The binder covers a surface made of helices, strands and loops on an Imm5 family immunity protein from Actinomyces. The target sequence may represent just one domain of that protein.

Target: LDPDDDEVSYQHRIRLKIACVRHVLPVWYRGFPGDQRVEEMIALTQDLMDRRITDIDQAQEYAESLLVDVIDNVNASATEVEPGVLKTDATKEASSFVADAASMMTISACYRDPDYDTAEESDDITDDDELLPDSLDESYSCASAAAGALNWMPVEQTDVPARRAFWTWYLDEAIPTTLTT

Starting design, a 63-residue minibinder: MITFDELREYLIYQMEVISRLRAASEDGTVSAENKEALVELIRALIKEMGDLIREFREQKKRR

Here is the predicted structure of the unmutated complex.
Amino acid sequence: LDPDDDEVSYQHRIRLKIACVRHVLPVWYRGFPGDQRVEEMIALTQDLMDRRITDIDQAQEYAESLLVDVIDNVNASATEVEPGVLKTDATKEASSFVADAASMMTISACYRDPDYDTAEESDDITDDDELLPDSLDESYSCASAAAGALNWMPVEQTDVPARRAFWTWYLDEAIPTTLTT
Amino acid sequence: MITFDELREYLIYQMEVISRLRAASEDGTVSAENKEALVELIRALIKEMGDLIREFREQKKRR
């Protein structure tokens, strides 16, 4: 394969992941107002893309720590409003899916191998510009953040219009934009 | 030893379970006794998640 084509594919893959995480930043700030950790992770991802940071072991450690720290923060926010009554925070719960997507985004950026996110791409794909399976994993977490619920929640407990709007934006705007640059 | 991928899948799944239990506990048709049981289950899951996160952090320090 042409190394320049591999770099273009890498850049497209990571730019799409950044776009997804940025799209759901309002969900993050709703749960963690003023908290810059997700934007710092985006900046780290851009530094990896531009080869300004080469210590991928440390970058992976930062990305892994983001998810576990946020989950820890969400669980610590559960408050006992009365003896034996525990209140959790749905807005912080939704923010954990943004942290998940950001963590996976940065880990993916550490590996420039065009096959990192796929196992069967060459057998079923006729164009290097097609989406990798792993990019759908980040988009899945972002869609869950937008809907306020995971895919497995009952329909009445999920914001179906918001989930549909996310996927419409993803297919109609995010993918075409990252492929033309 | 737990890998990050295994921990991530568990944590995200448990956030879904907690969200379901919270929604069930807020349902007006559920008895006070059952609401109390759901809250205790949420508390137990939060503790289990915290224990695994602590174990993962300790593993990273020793590596």
């Amino acid at each position: 394969l042409d190394p320049d084509d591999d770099e273009v594919s890498y850049q497209h893959r990571i730019r799409l992941k950044i776009a997804c995480v940025r799209h759901v930043l309002p969900v993050w700030y709703r749960g963690f107002p003023g908290d810059q950790r997700v934007e710092e992770m985006i900046a780290l991802t851009q530094d990896l893309m531009d080869r300004r940071i080469t210590d991928i072991d440390q970058a992976q450690e930062y990305a892994e720590s983001l998810l576990v720290d946020v989950i820890d923060n969400v669980n610590a926010s559960a408050t006992e409003v009365e003896p034996g009554v525990l209140k959790t925070d749905a807005t912080k719960e939704a923010s954990s899916f943004v942290a998940d997507a950001a963590s996976m985004m940065t880990i993916s950026a550490c590996y420039r191998d065009p096959d990192y996110d796929t196992a069967e791409e060459s057998d079923d794909i006729t164009d290097d510009d097609e989406l990798l399976p792993d990019s759908l994993d980040e988009s899945y977490s972002c869609a869950s953040a937008a809907a306020g619920a995971l895919n497995w929640m009952p329909v009445e407990q999920t914001d179906v219009p918001a989930r549909r709007a996310f996927w419409t934006w993803y297919l109609d705007e995010a993918i075409p934009t990252t492929l033309t640059t | 030893m737990i890998t990050f991928d295994e921990l991530r899948e568990y944590l995200i799944y448990q956030m879904e379970v907690i969200s379901r239990l919270r929604a069930a506990s807020e349902d007006g048709t559920v008895s006070a006794e059952n609401k109390e049981a759901l809250v205790e289950l949420i508390r137990a899951l939060i503790k289990e998640m915290g224990d695994l996160i602590r174990e993962f952090r300790e593993q990273k320090k020793r590596r």

All structures and binding effects here come from computer models, and none is an experimental observation. Each round makes replacements in the binder's parent sequence, meaning the best design so far, and is judged against it.

Round 1. What happens with R8Y in helix 1 and E36H in helix 2?

Prediction: The variant ranks far lower, with no reliable binding pose. In the parent sequence, R8 lies against target L67, D100 and M104 and forms a salt bridge with D100, while E36 only grazes target G84. Tyrosine cannot supply the positive charge, a plausible cause, although both positions change together.

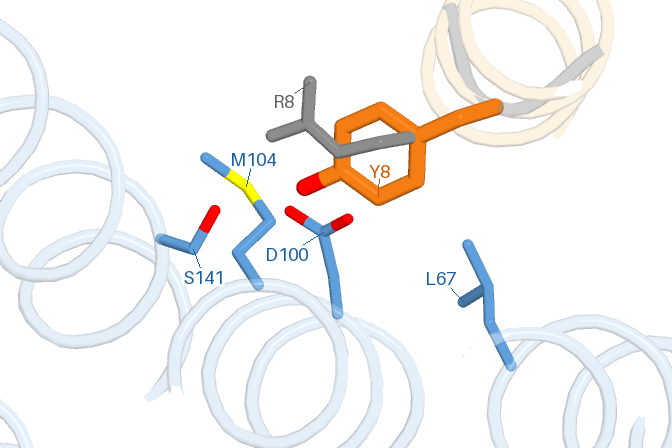
R8Y near target L67, D100 and M104, with the old side chain gray, the new one orange and target residues blue. Each close-up shows one of several predicted models, with close polar atoms joined by dashes; only those that persist from model to model count as bonds in the text.

Round 2. How does the binder fare with E16K in helix 1 and I53A in helix 2?

Prediction: Predicted affinity decreases sharply, and the model cannot place the binder with confidence. Lysine reverses the charge of a residue that rests on target L150 and W152. Alanine removes most of the side chain covering target V68, I71 and D72. Either could be responsible.

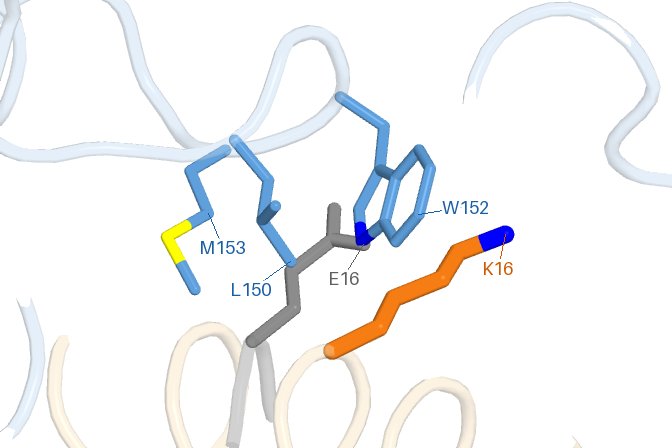
E16K beside target L150, W152 and M153.

Round 3. What follows from R8W and E16H, both in helix 1?

Prediction: The effect is predicted to be strongly negative, leaving the pose uncertain. Tryptophan offers a broad hydrophobic surface but no charge to pair with target D100. Histidine simultaneously puts a ring beside target L150 and W152, so the blame cannot be divided.

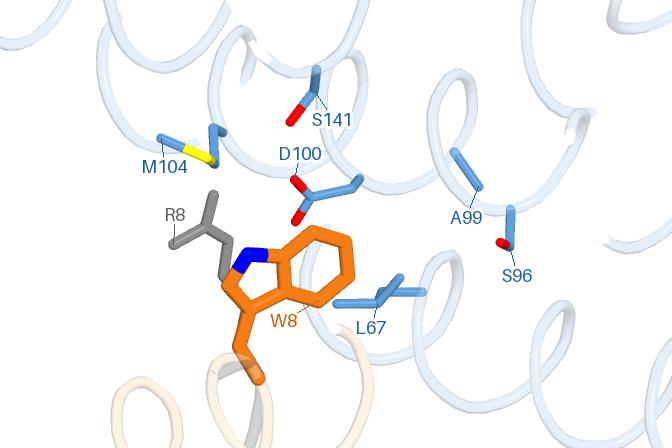
R8W among target L67, S96, D100 and M104.

Round 4. What do R20V and R22Y do, toward the end of helix 1?

Prediction: The modelled interface deteriorates severely, and no dependable pose emerges. R20 normally hydrogen-bonds to the backbone of target W152, which a valine side chain cannot do. R22 hydrogen-bonds to target T88 and pairs with E93, and a rigid tyrosine ring may fit that spot poorly.

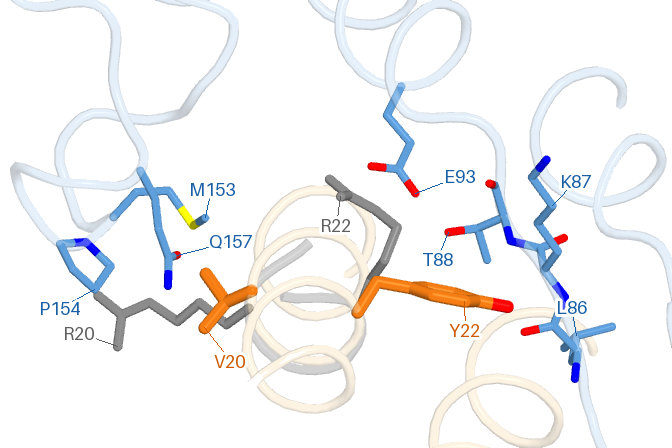
R20V and R22Y with target T88, E93, M153 and P154.

Round 5. Where does a variant with E16M and I53P rank?

Prediction: It ranks much worse and has no convincing pose. Methionine removes the charge beside target L150 and W152. Proline is the likelier problem, since it lacks the backbone NH a helix needs and could distort helix 2 just where it meets target V68, I71 and D72.

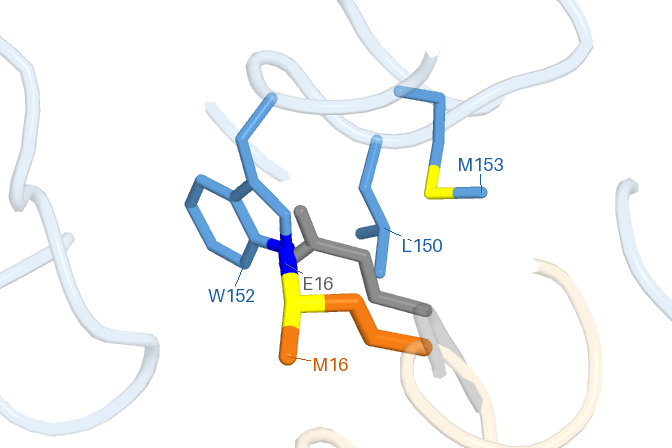
E16M next to target L150, W152 and M153.

Round 6. What is the effect of R8K together with I46T in helix 2?

Prediction: A large decrease in predicted affinity comes with an unresolved pose. Lysine keeps the charge, but is shorter than arginine and lacks its flat, hydrogen-bonding guanidinium group, so it may engage target D100 less well. Threonine also reduces the side chain resting on target N75, making this an imperfect test of charge alone.

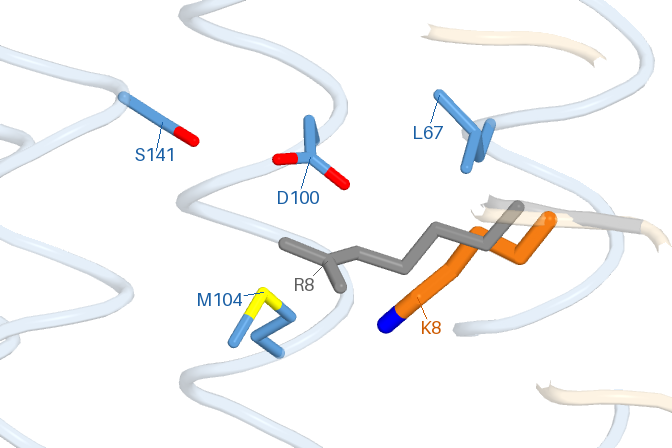
R8K facing target L67, D100 and M104.

Round 7. How do R8L and the helix 2 replacement E40T affect the design?

Prediction: This pair ranks far below the parent sequence, without a trustworthy pose. Leucine might suit target L67 and M104 but leaves D100 without its partner. Because E40 has no lasting contact with the target, suspicion falls mainly on the loss of R8.

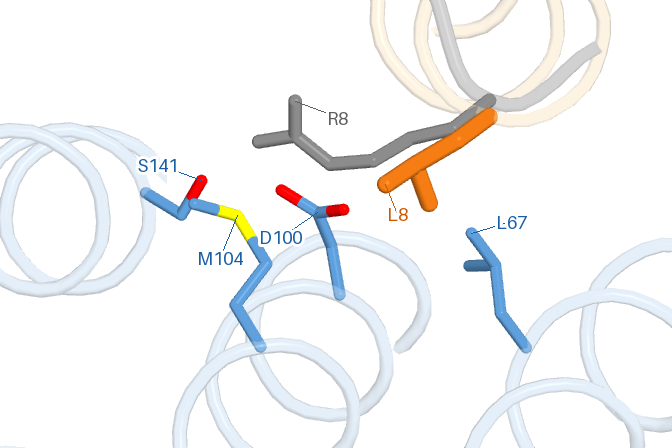
R8L alongside target L67, D100 and M104.

Round 8. What comes of S19E in helix 1 with M49A in helix 2?

Prediction: The predicted effect is very negative, and the binder's placement is unclear. S19 hydrogen-bonds to target E93 and touches M153, so a larger, acidic glutamate could bring both crowding and repulsion. M49 only brushes target I71 and N75, though shortening it may also matter.

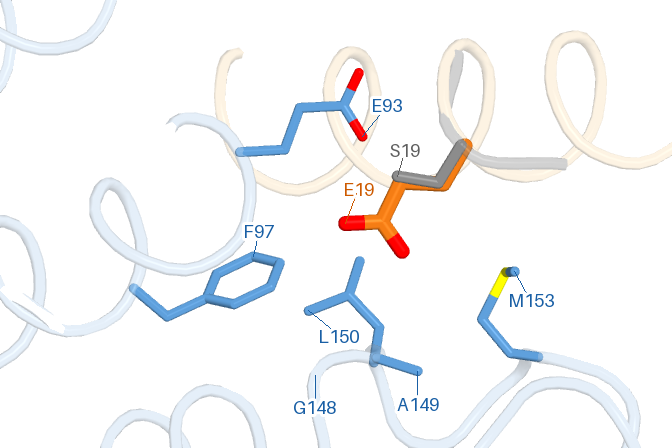
S19E near target E93, F97, L150 and M153.

Round 9. How does the interface respond to E16W and I46N?

Prediction: It deteriorates in the model. Binder W16 keeps the contacts with target L150 and W152 and adds M153, while N46 stays against target N75 and gains a hydrogen bond involving the backbone. However, binder R20 stops packing on target W152, and binder R43 loses its salt bridge with target E80. These losses may outweigh the local gains.

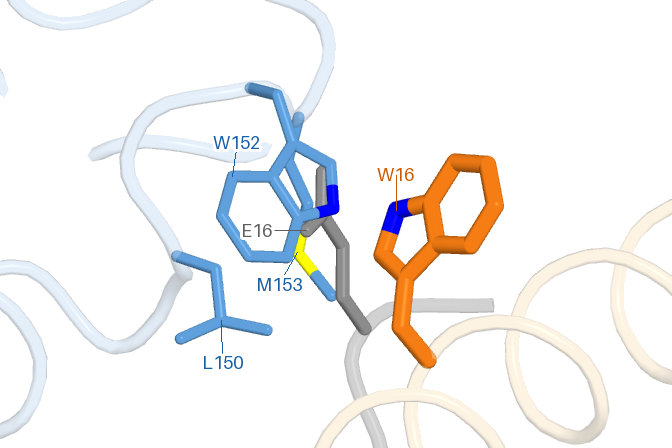
E16W with target L150, W152 and M153.

Round 10. What happens when E16M is paired with R43Y in helix 2?

Prediction: Predicted affinity is essentially unchanged, and the parent sequence stays. M16 touches target L150 and M153 instead of L150 and W152. Y43 trades the salt bridge with target E80 for packing on L86. Binder M15 and R20 lose their packing on target I71 and W152, respectively. Since E16M is tolerated here, I53P probably accounts for round 5.

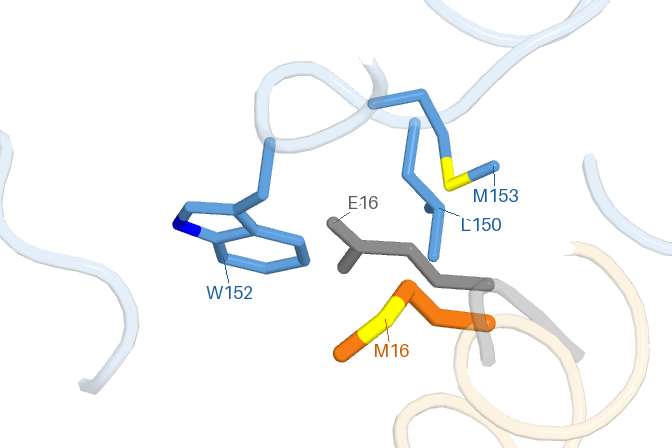
E16M beside target L150, W152 and M153.

Round 11. How does M15Q in helix 1 fare with F56Y in helix 2?

Prediction: The design ranks lower. Q15 gives up methionine's packing on target I71, V74 and E93 for a hydrogen bond to S96. Y56 hydrogen-bonds to target E64, which phenylalanine hardly reaches. Meanwhile, binder R20, V39 and K60 lose packing on target W152, V85 and E61, respectively, so new hydrogen bonds do not guarantee a gain.

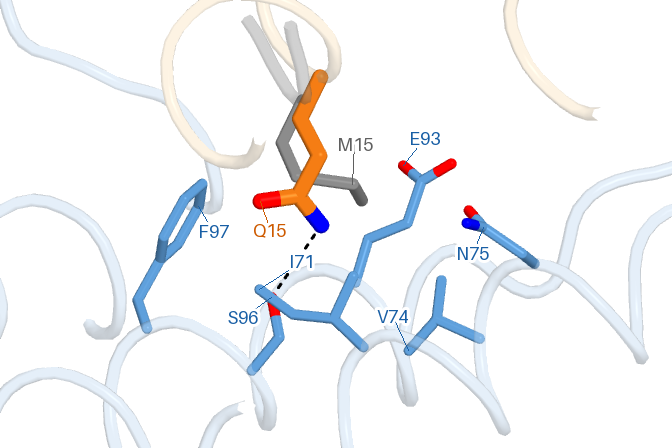
M15Q among target I71, V74, E93 and S96.

Round 12. What if M15Q is combined with S19A?

Prediction: Predicted affinity increases, and this variant becomes the parent sequence. Q15 again hydrogen-bonds to target S96, but now also lies against I71, using both its polar tip and its nonpolar stem. A19 loses the hydrogen bond to target E93 yet still touches M153, and binder V39 slips off target V85. Alanine is small and favors helices, which may help. The contrast with round 11 suggests that the partner replacement matters, without isolating M15Q.

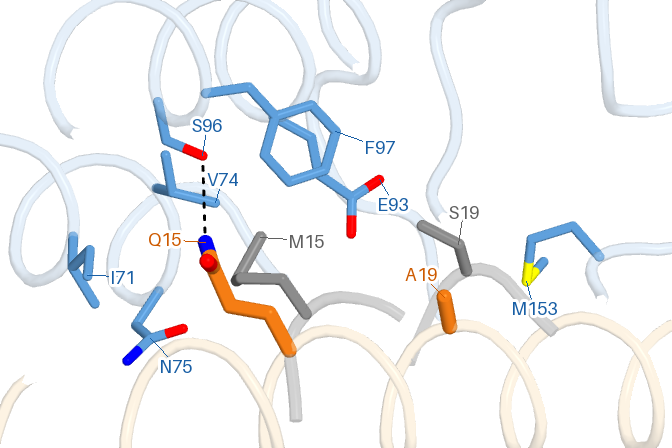
M15Q and S19A with target I71, E93, S96 and M153.

Round 13. What do E16F and F56N do to this parent sequence?

Prediction: The ranking is far worse, with no pose the model can settle on. Here E16 rests on target L150 and F56 on target E64. One site gains an aromatic ring while the other loses one, so crowding at 16 and lost packing at 56 are both possible explanations.

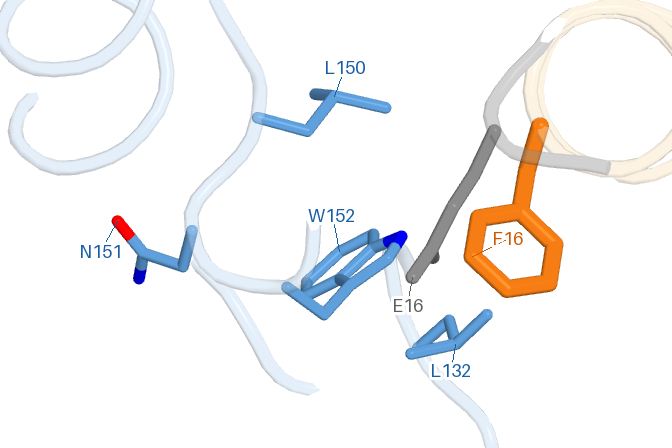
E16F near target L132, L150, N151 and W152.

Round 14. What results from I12L and E16G, a turn apart in helix 1?

Prediction: The modelled interface improves, and both replacements are carried forward. L12 packs on target D100 as isoleucine does. G16 makes only glancing contact with target L150, W152 and M153, while binder R20 gains packing on target P154. Removing the side chain may let the helix settle against this loop, and leucine's greater helix preference may offset glycine's flexibility.

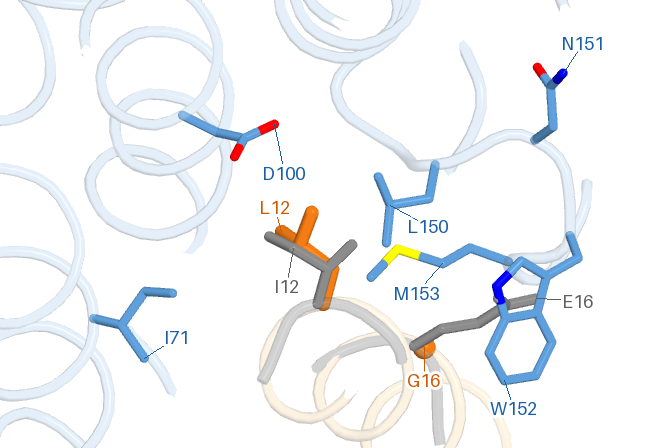
I12L and E16G with target D100, L150, W152 and M153.

Round 15. How does the design respond to G16L and E36R?

Prediction: The predicted effect is negative. L16 packs on target M153, and R36 skims target P83 and G84, where E36 has no stable contact. Binder K35 gains contact with target G84, but binder A23 loses target P154. Added bulk at 16 may shift the helix against the loop, although E36R could contribute.

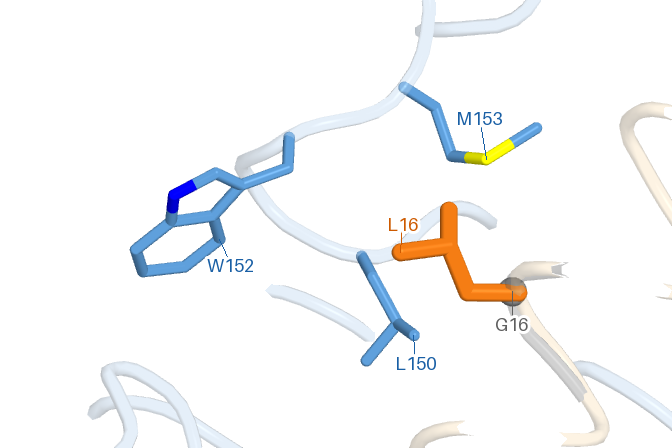
G16L next to target L150, W152 and M153.

Round 16. What happens with R20N and R22Q?

Prediction: The variant ranks higher and becomes the parent sequence. N20 preserves the hydrogen bond to the target W152 backbone and the packing on P154. Q22 keeps the hydrogen bond to target T88 and adds packing on K87, while giving up the salt bridge with E93. Binder Q15, K35 and R43 also gain contacts with target I71, G84 and L86, respectively. Set beside round 4, this suggests that these sites need well-fitting hydrogen-bond partners more than positive charge.

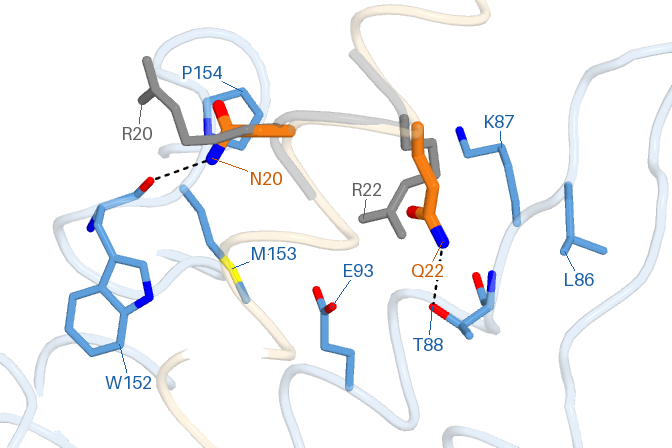
R20N and R22Q with target K87, T88, W152 and P154.

Round 17. What is the effect of R43M and I46V, both in helix 2?

Prediction: Predicted affinity decreases greatly, and the binder adopts a different pose. In the parent sequence, R43 pairs with target E80 and packs on L86, while I46 rests on target N75. M43 instead meets target R163 and R164, and V46 meets target Y140. These contacts belong to another site and do not explain why the original one is abandoned.

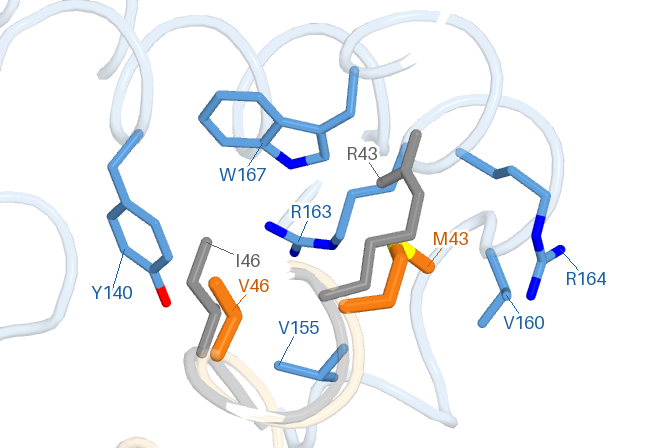
R43M and I46V with target Y140, R163 and R164.

The best design overall comes from round 16 and carries I12L, M15Q, E16G, S19A, R20N and R22Q. It ranks far better than the starting design, and its interface is predicted with confidence.

Final design: MITFDELREYLLYQQGVIANLQAASEDGTVSAENKEALVELIRALIKEMGDLIREFREQKKRR

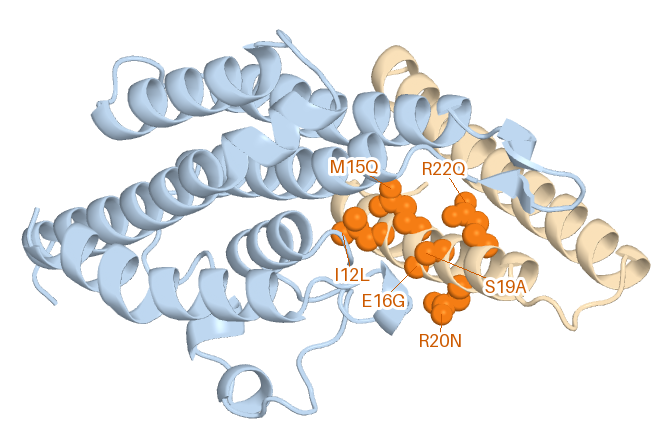
The final complex, with the target pale blue, the binder pale orange and side chains that differ from the start as orange spheres.

Because replacements come in pairs, advice on single positions remains an inference. On helix 1, the predictions favor arginine at 8, pairing with target D100 and lying against L67 and M104. Every variant that replaces it ranks far lower, even with lysine. Hydrophobic binder residues F4, L11 and L12 surround it, covering target L67, I107, I71 and D100. Glutamine at 15 suits the mixed surface of target I71 and S96.

Facing the target loop around W152 and M153, the predictions favor small residues, glycine at 16 and alanine at 19. Methionine at 16 is tolerated in one pairing, but no variant with a ring there comes out ahead, and glutamate at 19 is best avoided. Neutral amides at 20 and 22 maintain hydrogen bonds to the target W152 backbone and T88.

On helix 2, the favored design keeps hydrophobic V39 and I42 on target L86, I46 on N75, I53 on V68 and F56 on E64. Its basic R43, R57 and K60 meet target E80, the D69 and D72 pair, and E64, respectively, although the E80 bridge can be traded away in one pairing. The predictions argue against proline within this helix and against shrinking positions 46, 53 or 56.